The target was a protein annotated as containing a Phage-Barnase-EndoU-ColicinE5/D-RelE like nuclease 3 domain, and the sequence used may represent only one of its domains.

Target sequence: MDNAPLEKMKAVGQYRSIYNELLHINLPCTSIYQSEGLQVHIYKRHPECMQYLSKIPEIISCPDFVGTNSDEPDSIEFVKIYDKNILLAVKLDIDHNYLYVASLFDISQGKIERRLFTGRLKRLLPGALDSL

Starting design, a 77-residue minibinder: NYSDSEYSESESSSETDAELQAFYYKLRKLQRLHRQGLLNKRNRRLYRKLKKLAMKHIDNEDEDPKEMLREGKRIMQ

The two are predicted to dock like this:
């Protein structure tokens, strides 16, 4: 197998089966990767969020919410509340079968409340991820 | 085609975000009570009106929410 894309990427977290159960999706329970190009992408699109790039492992390991986006099949959104509410988008590369960070940006509290109402976003049970 | 590997992102801020937050917070509270069978007749009617309003706008997150919020205030008095 040619692993060239993964050789230029850094593992930043682990996808857990609990997210599949909660969201009723079927993403592979594997590592989540971050490419070298992510910093440039975020700087161009969301420069105010650059300080949160170092938080990516924490957002994956201890999110406040997880959700989906109907416009992005085979993706998951991790949301963590800091001074800003940060959304980390993770997608499956179907051709190479790995999960990668596609974007990171802030989301307003109003949108969080809206998505909780529609069920697009789900709150994690307190302490569910800390138990092990 | 798929050359657009950019993620579909929503706009990050709104001048009306506090009102948007309040609207959906109220609606979610009513929804929770509705699922528990705890709404009286007036609040069941209120919930159905606000839910219908919200569902009209559900697929248009990029849409300016001011019209929805104005109608929501009218419904809630």
């Amino acid at each position: 197998m040619d692993n060239a894309p993964l050789e230029k990427m850094k593992a930043v977290g682990q996808y857990r089966s609990i997210y599949n159960e909660l969201l009723h999706i079927n993403l592979p329970c594997t590592s989540i990767y971050q490419s070298e190009g992510l910093q440039v992408h975020i700087y161009k699109r969301h420069p105010e969020c650059m300080q949160y790039l170092s938080k990516i492992p924490e957002i994956i390991s201890c999110p406040d919410f997880v959700g989906t986006n109907s416009d992005e099949p085979d993706s998951i959104e991790f949301v963590k509340i800091y001074d800003k509410n940060i959304l980390l988008a993770v997608k499956l590369d179907i051709d190479h079968n790995y999960l990668y960070v596609a974007s990171l940006f802030d989301i307003s509290q109003g949108k969080i409340e809206r998505r909780l109402f529609t069920g697009r976003l789900k709150r994690l049970l307190p302490g569910a991820l800390d138990s092990l | 085609n798929y050359s657009d590997s950019e993620y579909s992102e929503s706009e990050s801020s709104s001048e009306t975000d506090a009102e948007l937050q309040a609207f959906y917070y109220k609606l979610r509270k009513l929804q929770r009570l509705h699922r528990q069978g705890l709404l009286n007749k007036r609040n069941r009617r209120l919930y159905r009106k606000l839910k219908k309003l919200a569902m009209k706008h559900i697929d248009n997150e990029d849409e300016d929410p001011k019209e929805m919020l104005r109608e929501g205030k009218r419904i809630m008095q």

The site combined a target helix running from Gln109 to Thr118 with neighboring strands and loops that carried Glu72, Glu77 and Phe105. Each variant was compared with the parent sequence, meaning the best design at that point, and all mutations were in the binder. Every structure, gain, loss and neutral result described here was computed rather than measured.

## Variant 1: R28Y, Q31R, I58L

With R28Y and Q31R in helix 2 and I58L in a loop, predicted affinity fell sharply. Binder Arg28 had formed a salt bridge with target Glu113, while Gln31 and Ile58 had rested on target Phe117 and Thr118, respectively. The variant could not be placed reliably, so the loss could not be traced to a particular contact.

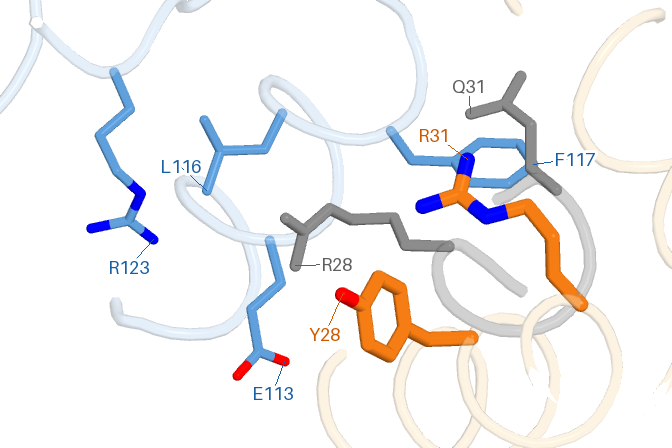
R28Y and Q31R near target Glu113, Leu116, Phe117 and Arg123, with old side chains gray, new ones orange and target residues blue. In every panel, a dashed line is a polar contact in that particular model; the description keeps to bonds found in a majority of the models.

## Variant 2: Q31R, A54G

Q31R, paired with A54G in helix 3, was favored by the calculation. Arg31 kept the packing on target Phe117 and added a hydrogen bond to its backbone, a plausible benefit of a longer donor side chain. Gly54 gave up alanine's marginal contact with Phe117, which binder Met55 now touched, and binder Ser10 lost a hydrogen bond to target Arg115. Both mutations entered the parent sequence.

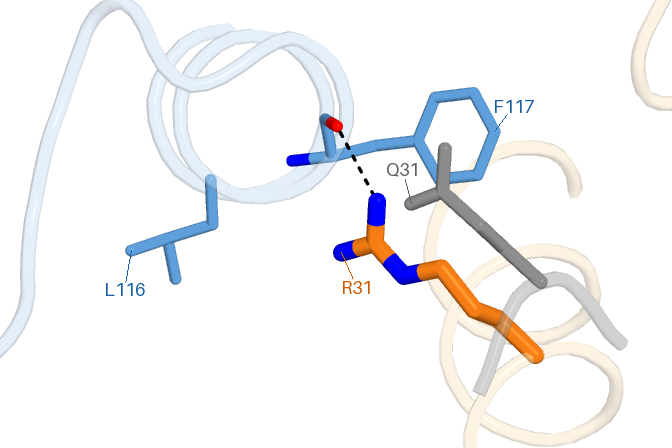
Q31R beside target Leu116 and Phe117.

## Variant 3: Y24F, R28S, E67P

Y24F and R28S in helix 2, with E67P in helix 4, decreased predicted affinity. Phe24 covered target Glu113, Arg114 and Phe117 as tyrosine had, and position 67 stayed out of contact. The short Ser28 lost the salt bridge to Glu113 and most of the packing on target Leu116 and Phe117, a possible cost in this sequence context.

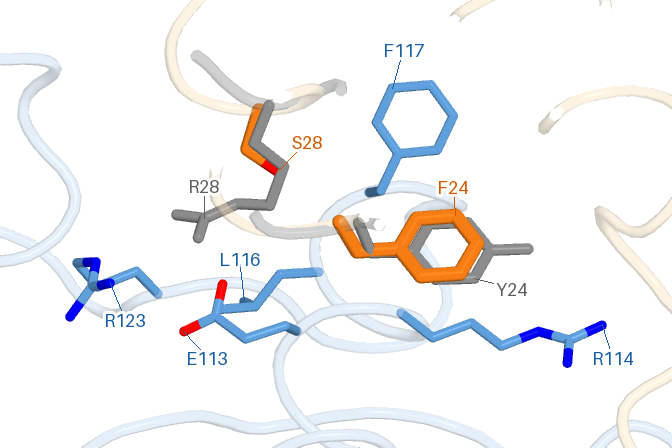
Y24F and R28S with target Glu113, Arg114, Leu116 and Phe117.

## Variant 4: Y2H, E9K, L27F

The loop mutations Y2H and E9K, together with L27F in helix 2, were strongly disfavored by the calculation. Binder Glu9 had hydrogen-bonded to target His46 and Ser103, Leu27 had lain against target Phe117, and Tyr2 had made no lasting contact. Charge reversal or the bulkier ring may have been responsible, but no dependable complex emerged to show which.

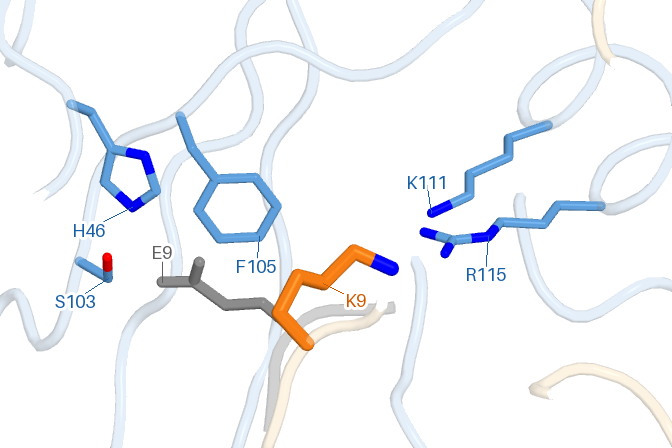
E9K, overlaid on the parent's pose, near target His46, Ser103 and Phe105.

## Variant 5: L20S, L27K

After L20S and L27K in helix 2, predicted affinity fell steeply. The leucines had covered target Gly110 and Phe117, respectively. An exposed glycine and an aromatic ring both offer surfaces for nonpolar packing, which the polar replacements probably served poorly, although the variant's position on the target was uncertain.

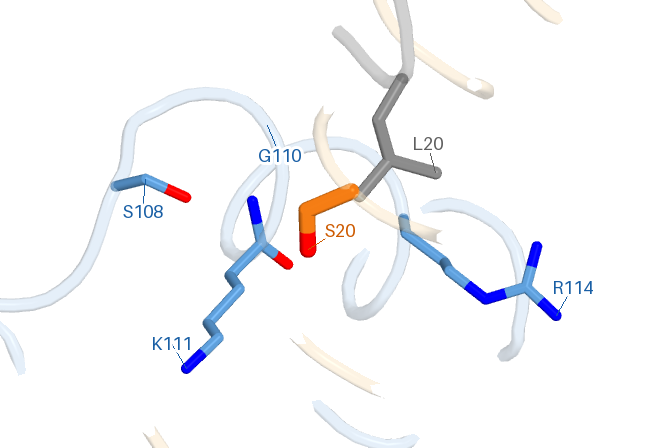
L20S near target Ser108, Gly110, Lys111 and Arg114.

## Variant 6: E9Y, E11D, D17A

E9Y and E11D in a loop, with D17A in helix 2, greatly decreased predicted affinity. Binder Asp17 had hydrogen-bonded to target Ser108 and the Gly110 backbone, which an alanine side chain cannot do. Glu9's hydrogen bonds were also at stake, whereas Glu11 had only grazed target Lys111. No credible arrangement was found, and the effects could not be separated.

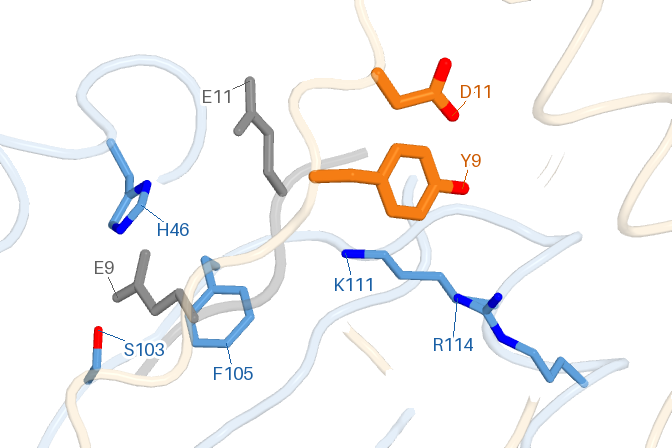
E9Y and E11D, overlaid on the parent's pose, near target His46, Ser103, Phe105 and Lys111.

## Variant 7: E6K, Q21T, R31L

With E6K in helix 1 and Q21T and R31L in helix 2, the modelled interface deteriorated. Position 6 remained peripheral, and Thr21 stayed against target Gln109 while gaining a hydrogen bond to the Gly110 backbone. Leu31 still touched target Phe117 but had no side-chain donor for its backbone. That loss, along with others at binder Ser8, Met55 and Glu61, may have outweighed the gain.

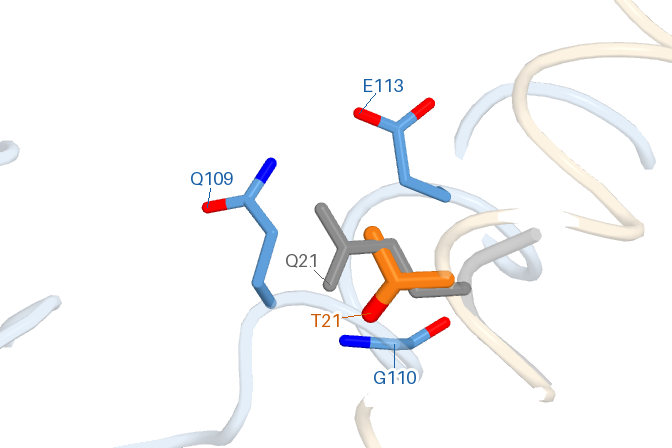
Q21T beside target Gln109, Gly110 and Glu113.

## Variant 8: E9S, Y24F, E67P

When E9S accompanied Y24F and E67P, predicted affinity rose, and all three joined the parent sequence. Ser9 abandoned the glutamate's contacts, Phe24 preserved the aromatic packing, and Pro67 made no contact. The binder shifted, and its Tyr2 replaced Tyr7 against target Glu72 and Glu77, taking over the hydrogen bond to Glu77 and also reaching Ala89. Releasing Glu9 may have permitted this rearrangement, but E9S was not tested alone.

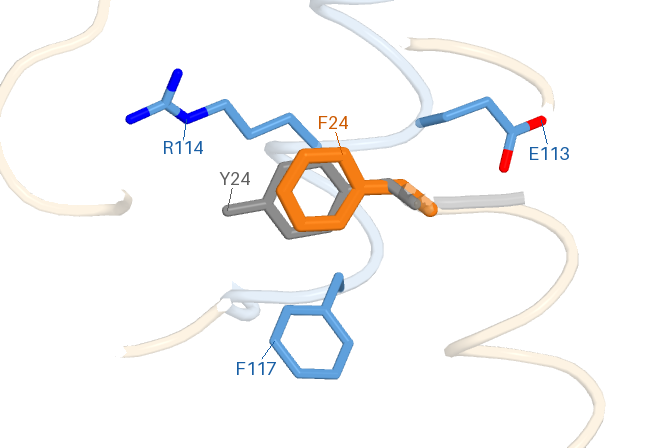
Y24F against target Glu113, Arg114 and Phe117.

## Variant 9: S12L, R28S, R32S

S12L in a loop, with R28S and R32S in helix 2, increased predicted affinity, and the set was carried forward. Positions 12 and 32 had no stable target contact before or after, and Ser28 again lost the salt bridge to target Glu113. Hydrogen bonding to target Arg114 moved from the backbones of binder His57 and Ile58 to the His57 side chain. These contacts did not explain the gain, but the salt bridge was evidently dispensable here.

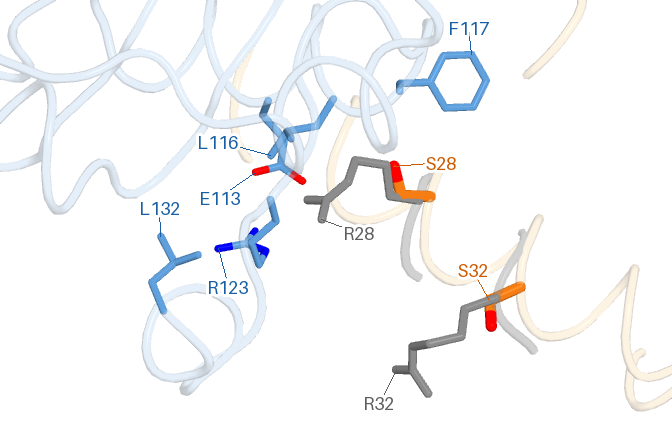
R28S and R32S with target Glu113, Leu116, Phe117 and Arg123.

## Variant 10: D17E, F24Y, L27I

D17E, F24Y and L27I, all conservative mutations in helix 2, were heavily disfavored by the calculation. Binder Asp17 had bonded to target Ser108 and the backbones of Gln109 and Gly110, at the start of a helix, where a carboxylate is often well suited. Glutamate may have been too long, or isoleucine may have fitted target Phe117 poorly; Tyr24 had been tolerated earlier. The complex was too uncertain to decide.

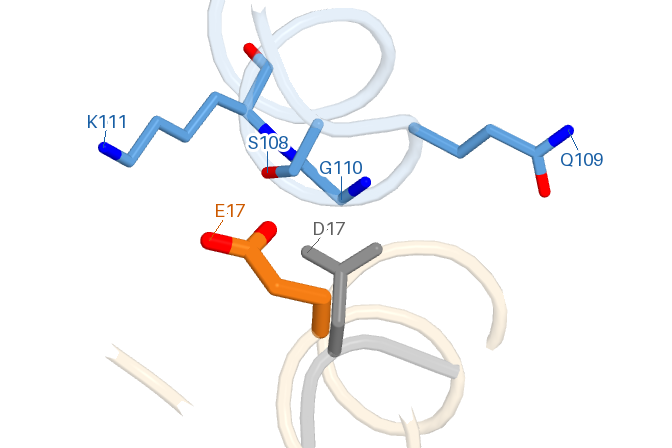
D17E, overlaid on the parent's pose, near target Ser108, Gln109 and Gly110.

## Variant 11: F24M, S28V, H57W

With F24M and S28V in helix 2 and H57W in helix 3, the modelled interface deteriorated markedly. Met24 reached the same target residues as the ring had, Val28 only brushed target Phe117, and Trp57 traded a hydrogen bond with target Arg114 for packing. The binder shifted, separating its Asp17 from the target Gln109 backbone and its Gln21 and Tyr25 from Glu113, which suggested a poorer seating of helix 2.

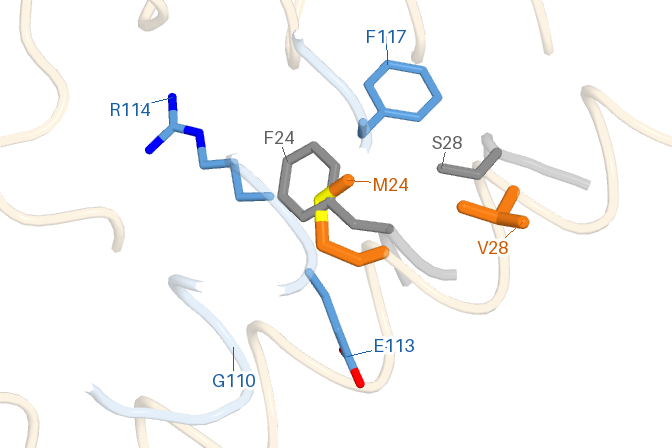
F24M and S28V near target Gly110, Glu113, Arg114 and Phe117.

## Variant 12: S5R, D17F

S5R in helix 1 and D17F produced a large fall in predicted affinity. No trustworthy placement was obtained. Phenylalanine could not supply the aspartate's hydrogen bonds, and Arg5 may have brought positive charge close to target Arg115, which the serine had lightly touched.

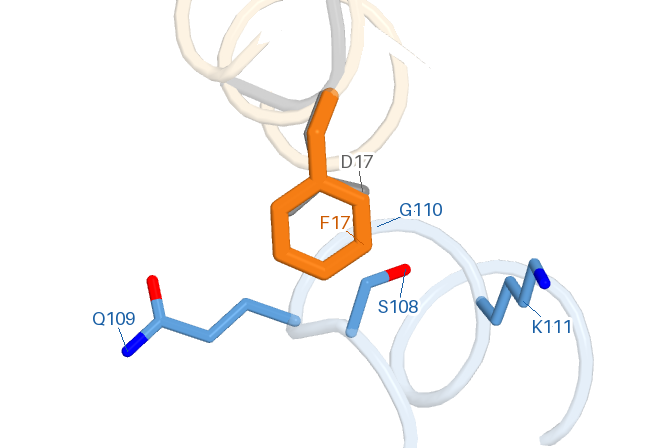
D17F, overlaid on the parent's pose, beside target Ser108 through Lys111.

## Variant 13: D17V, F24M

The pair D17V and F24M was strongly disfavored by the calculation. Valine removed the polar group facing the start of the target helix, and methionine replaced the ring lying farther along it. Either could have contributed, and the mode of binding was unresolved.

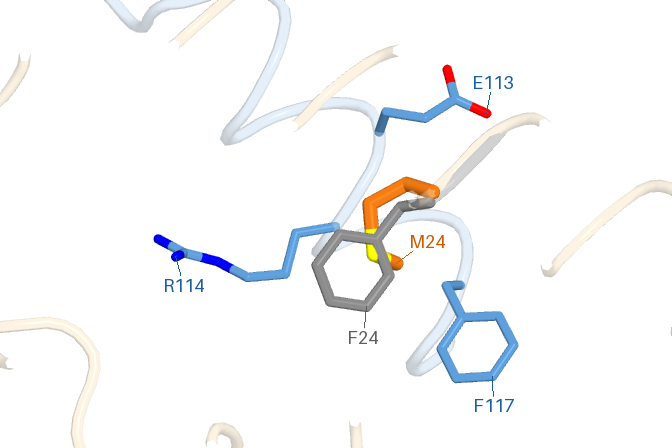
F24M, overlaid on the parent's pose, against target Glu113, Arg114 and Phe117.

## Variant 14: Q21S, G54A

With Q21S in helix 2 and the reversion G54A in helix 3, the modelled interface improved, giving a new parent sequence. Ser21 remained against target Gln109 but no longer reached Glu113, and Ala54 made no stable contact. Elsewhere, the backbones of binder His57 and Asn60 bonded to target Arg114 in place of the His57 side chain, and binder Glu61 gained a salt bridge to Arg115. The benefit may therefore have been indirect, perhaps involving alanine's greater helix propensity.

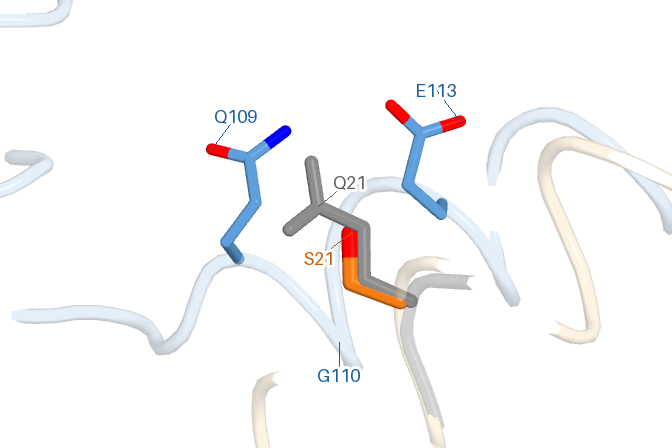
Q21S beside target Gln109, Gly110 and Glu113.

## Variant 15: D17N, E61L

D17N and the loop mutation E61L sharply decreased predicted affinity. Although similar in size to aspartate, neutral Asn17 lost the hydrogen bonds and only skimmed target Gln109. Leu61 forfeited salt bridges to target Lys111 and Arg115, and the nearby backbone bonds to Arg114 disappeared. Both negative charges plausibly mattered.

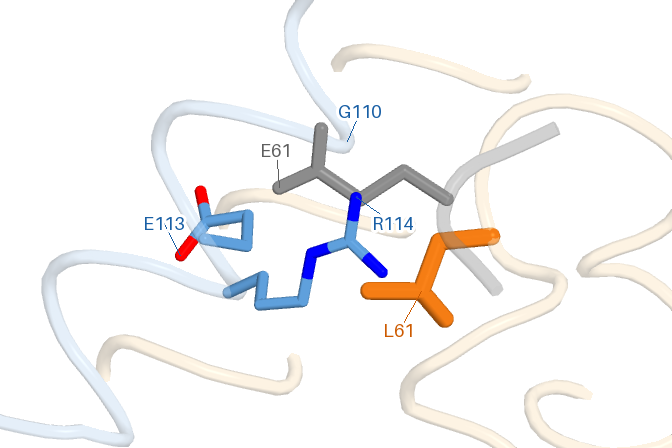
E61L near target Gly110, Glu113 and Arg114, with the parent overlaid on the variant's pose.

## Variant 16: S9Y, D17H

Following S9Y and D17H, predicted affinity fell far below that of the parent sequence. Binder Ser9 had sat at the fringe of target Ser108 and Lys111, where tyrosine might have been crowded, and histidine was unlikely to reproduce the bonding of Asp17. There was no reliable structure against which to check either idea.

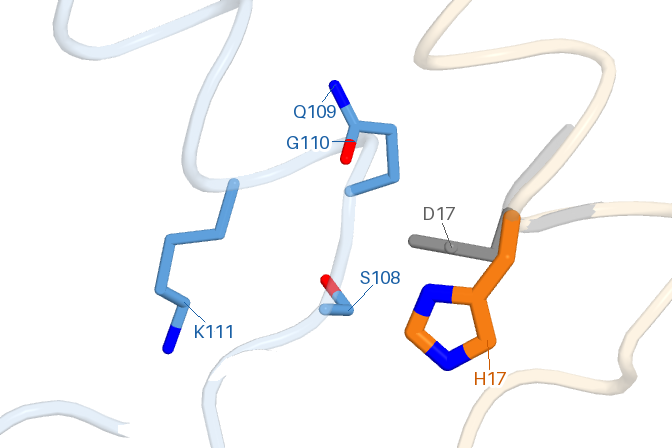
D17H, overlaid on the parent's pose, near target Ser108 through Lys111.

## Variant 17: E6R, Y7F

E6R and Y7F in helix 1 left predicted affinity essentially unchanged, and the parent sequence was retained. Arg6 lost the glutamate's packing on target Phe105. Lacking a hydroxyl, Phe7 gave up the hydrogen bond to target Arg45, but it lay against Lys111 and bonded to it through the binder backbone, possibly compensating.

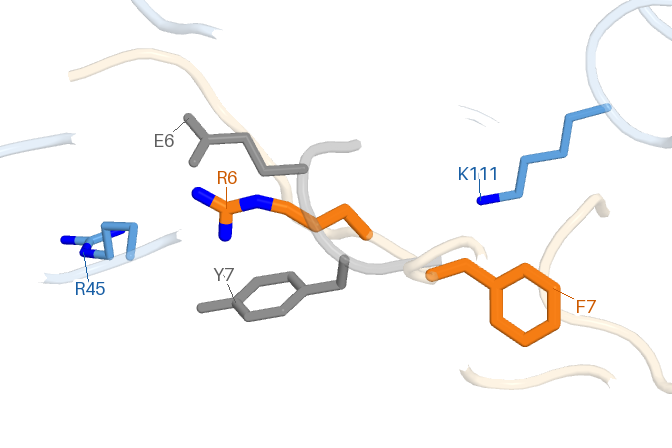
E6R and Y7F near target Arg45 and Lys111, with the parent overlaid on the variant's pose.

## The resulting design

Variant 14 was the best overall, with predicted affinity far above that of the starting design and a confidently modelled interface. It carried E9S, S12L, Q21S, Y24F, R28S, Q31R, R32S and E67P.

Final sequence: NYSDSEYSSSELSSETDAELSAFFYKLSKLRSLHRQGLLNKRNRRLYRKLKKLAMKHIDNEDEDPKPMLREGKRIMQ

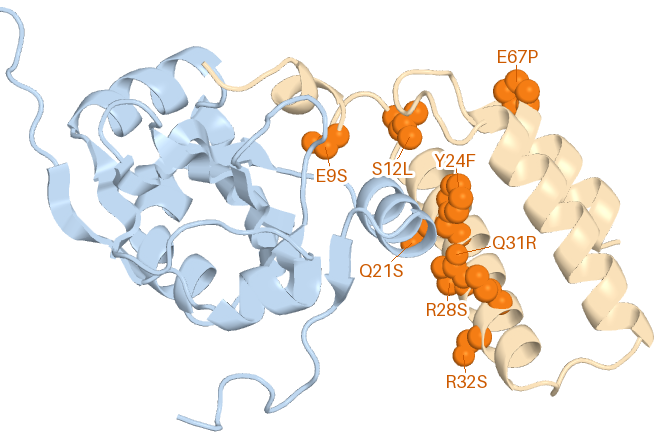
The final complex, with the target pale blue, the binder pale orange and side chains that differ from the start shown as orange spheres.

The predictions favored a binder helix laid along the target helix, with polar anchors on either side of a nonpolar center. At one end, binder Asp17 bonded to target Ser108 and the Gln109 and Gly110 backbones. In the center, binder Leu20 covered Gly110, an aromatic ring at position 24 spanned Glu113, Arg114 and Phe117, and Leu27 met Phe117. At the other end, binder Arg31 offered Phe117 both packing and a hydrogen bond to its backbone.

Beside this helix, the favored design placed nonpolar Ile58 on target Phe117 and Thr118 and acidic Glu61 against Lys111 and Arg115. Binder Tyr2 covered the target strands and bonded to Glu77. Serine sufficed at binder positions 9, 21 and 28 in the final context, and positions 6 and 7 tolerated change.

Because mutations always came in groups, individual requirements remained inferences. The most consistent concerned Asp17: every variant replacing it, even with glutamate or asparagine, was strongly disfavored. The predictions thus favored keeping that short carboxylate, and argued more tentatively against replacing Leu20 or Leu27, or removing the ring at position 24, the donor at 31 or the negative charge at 61.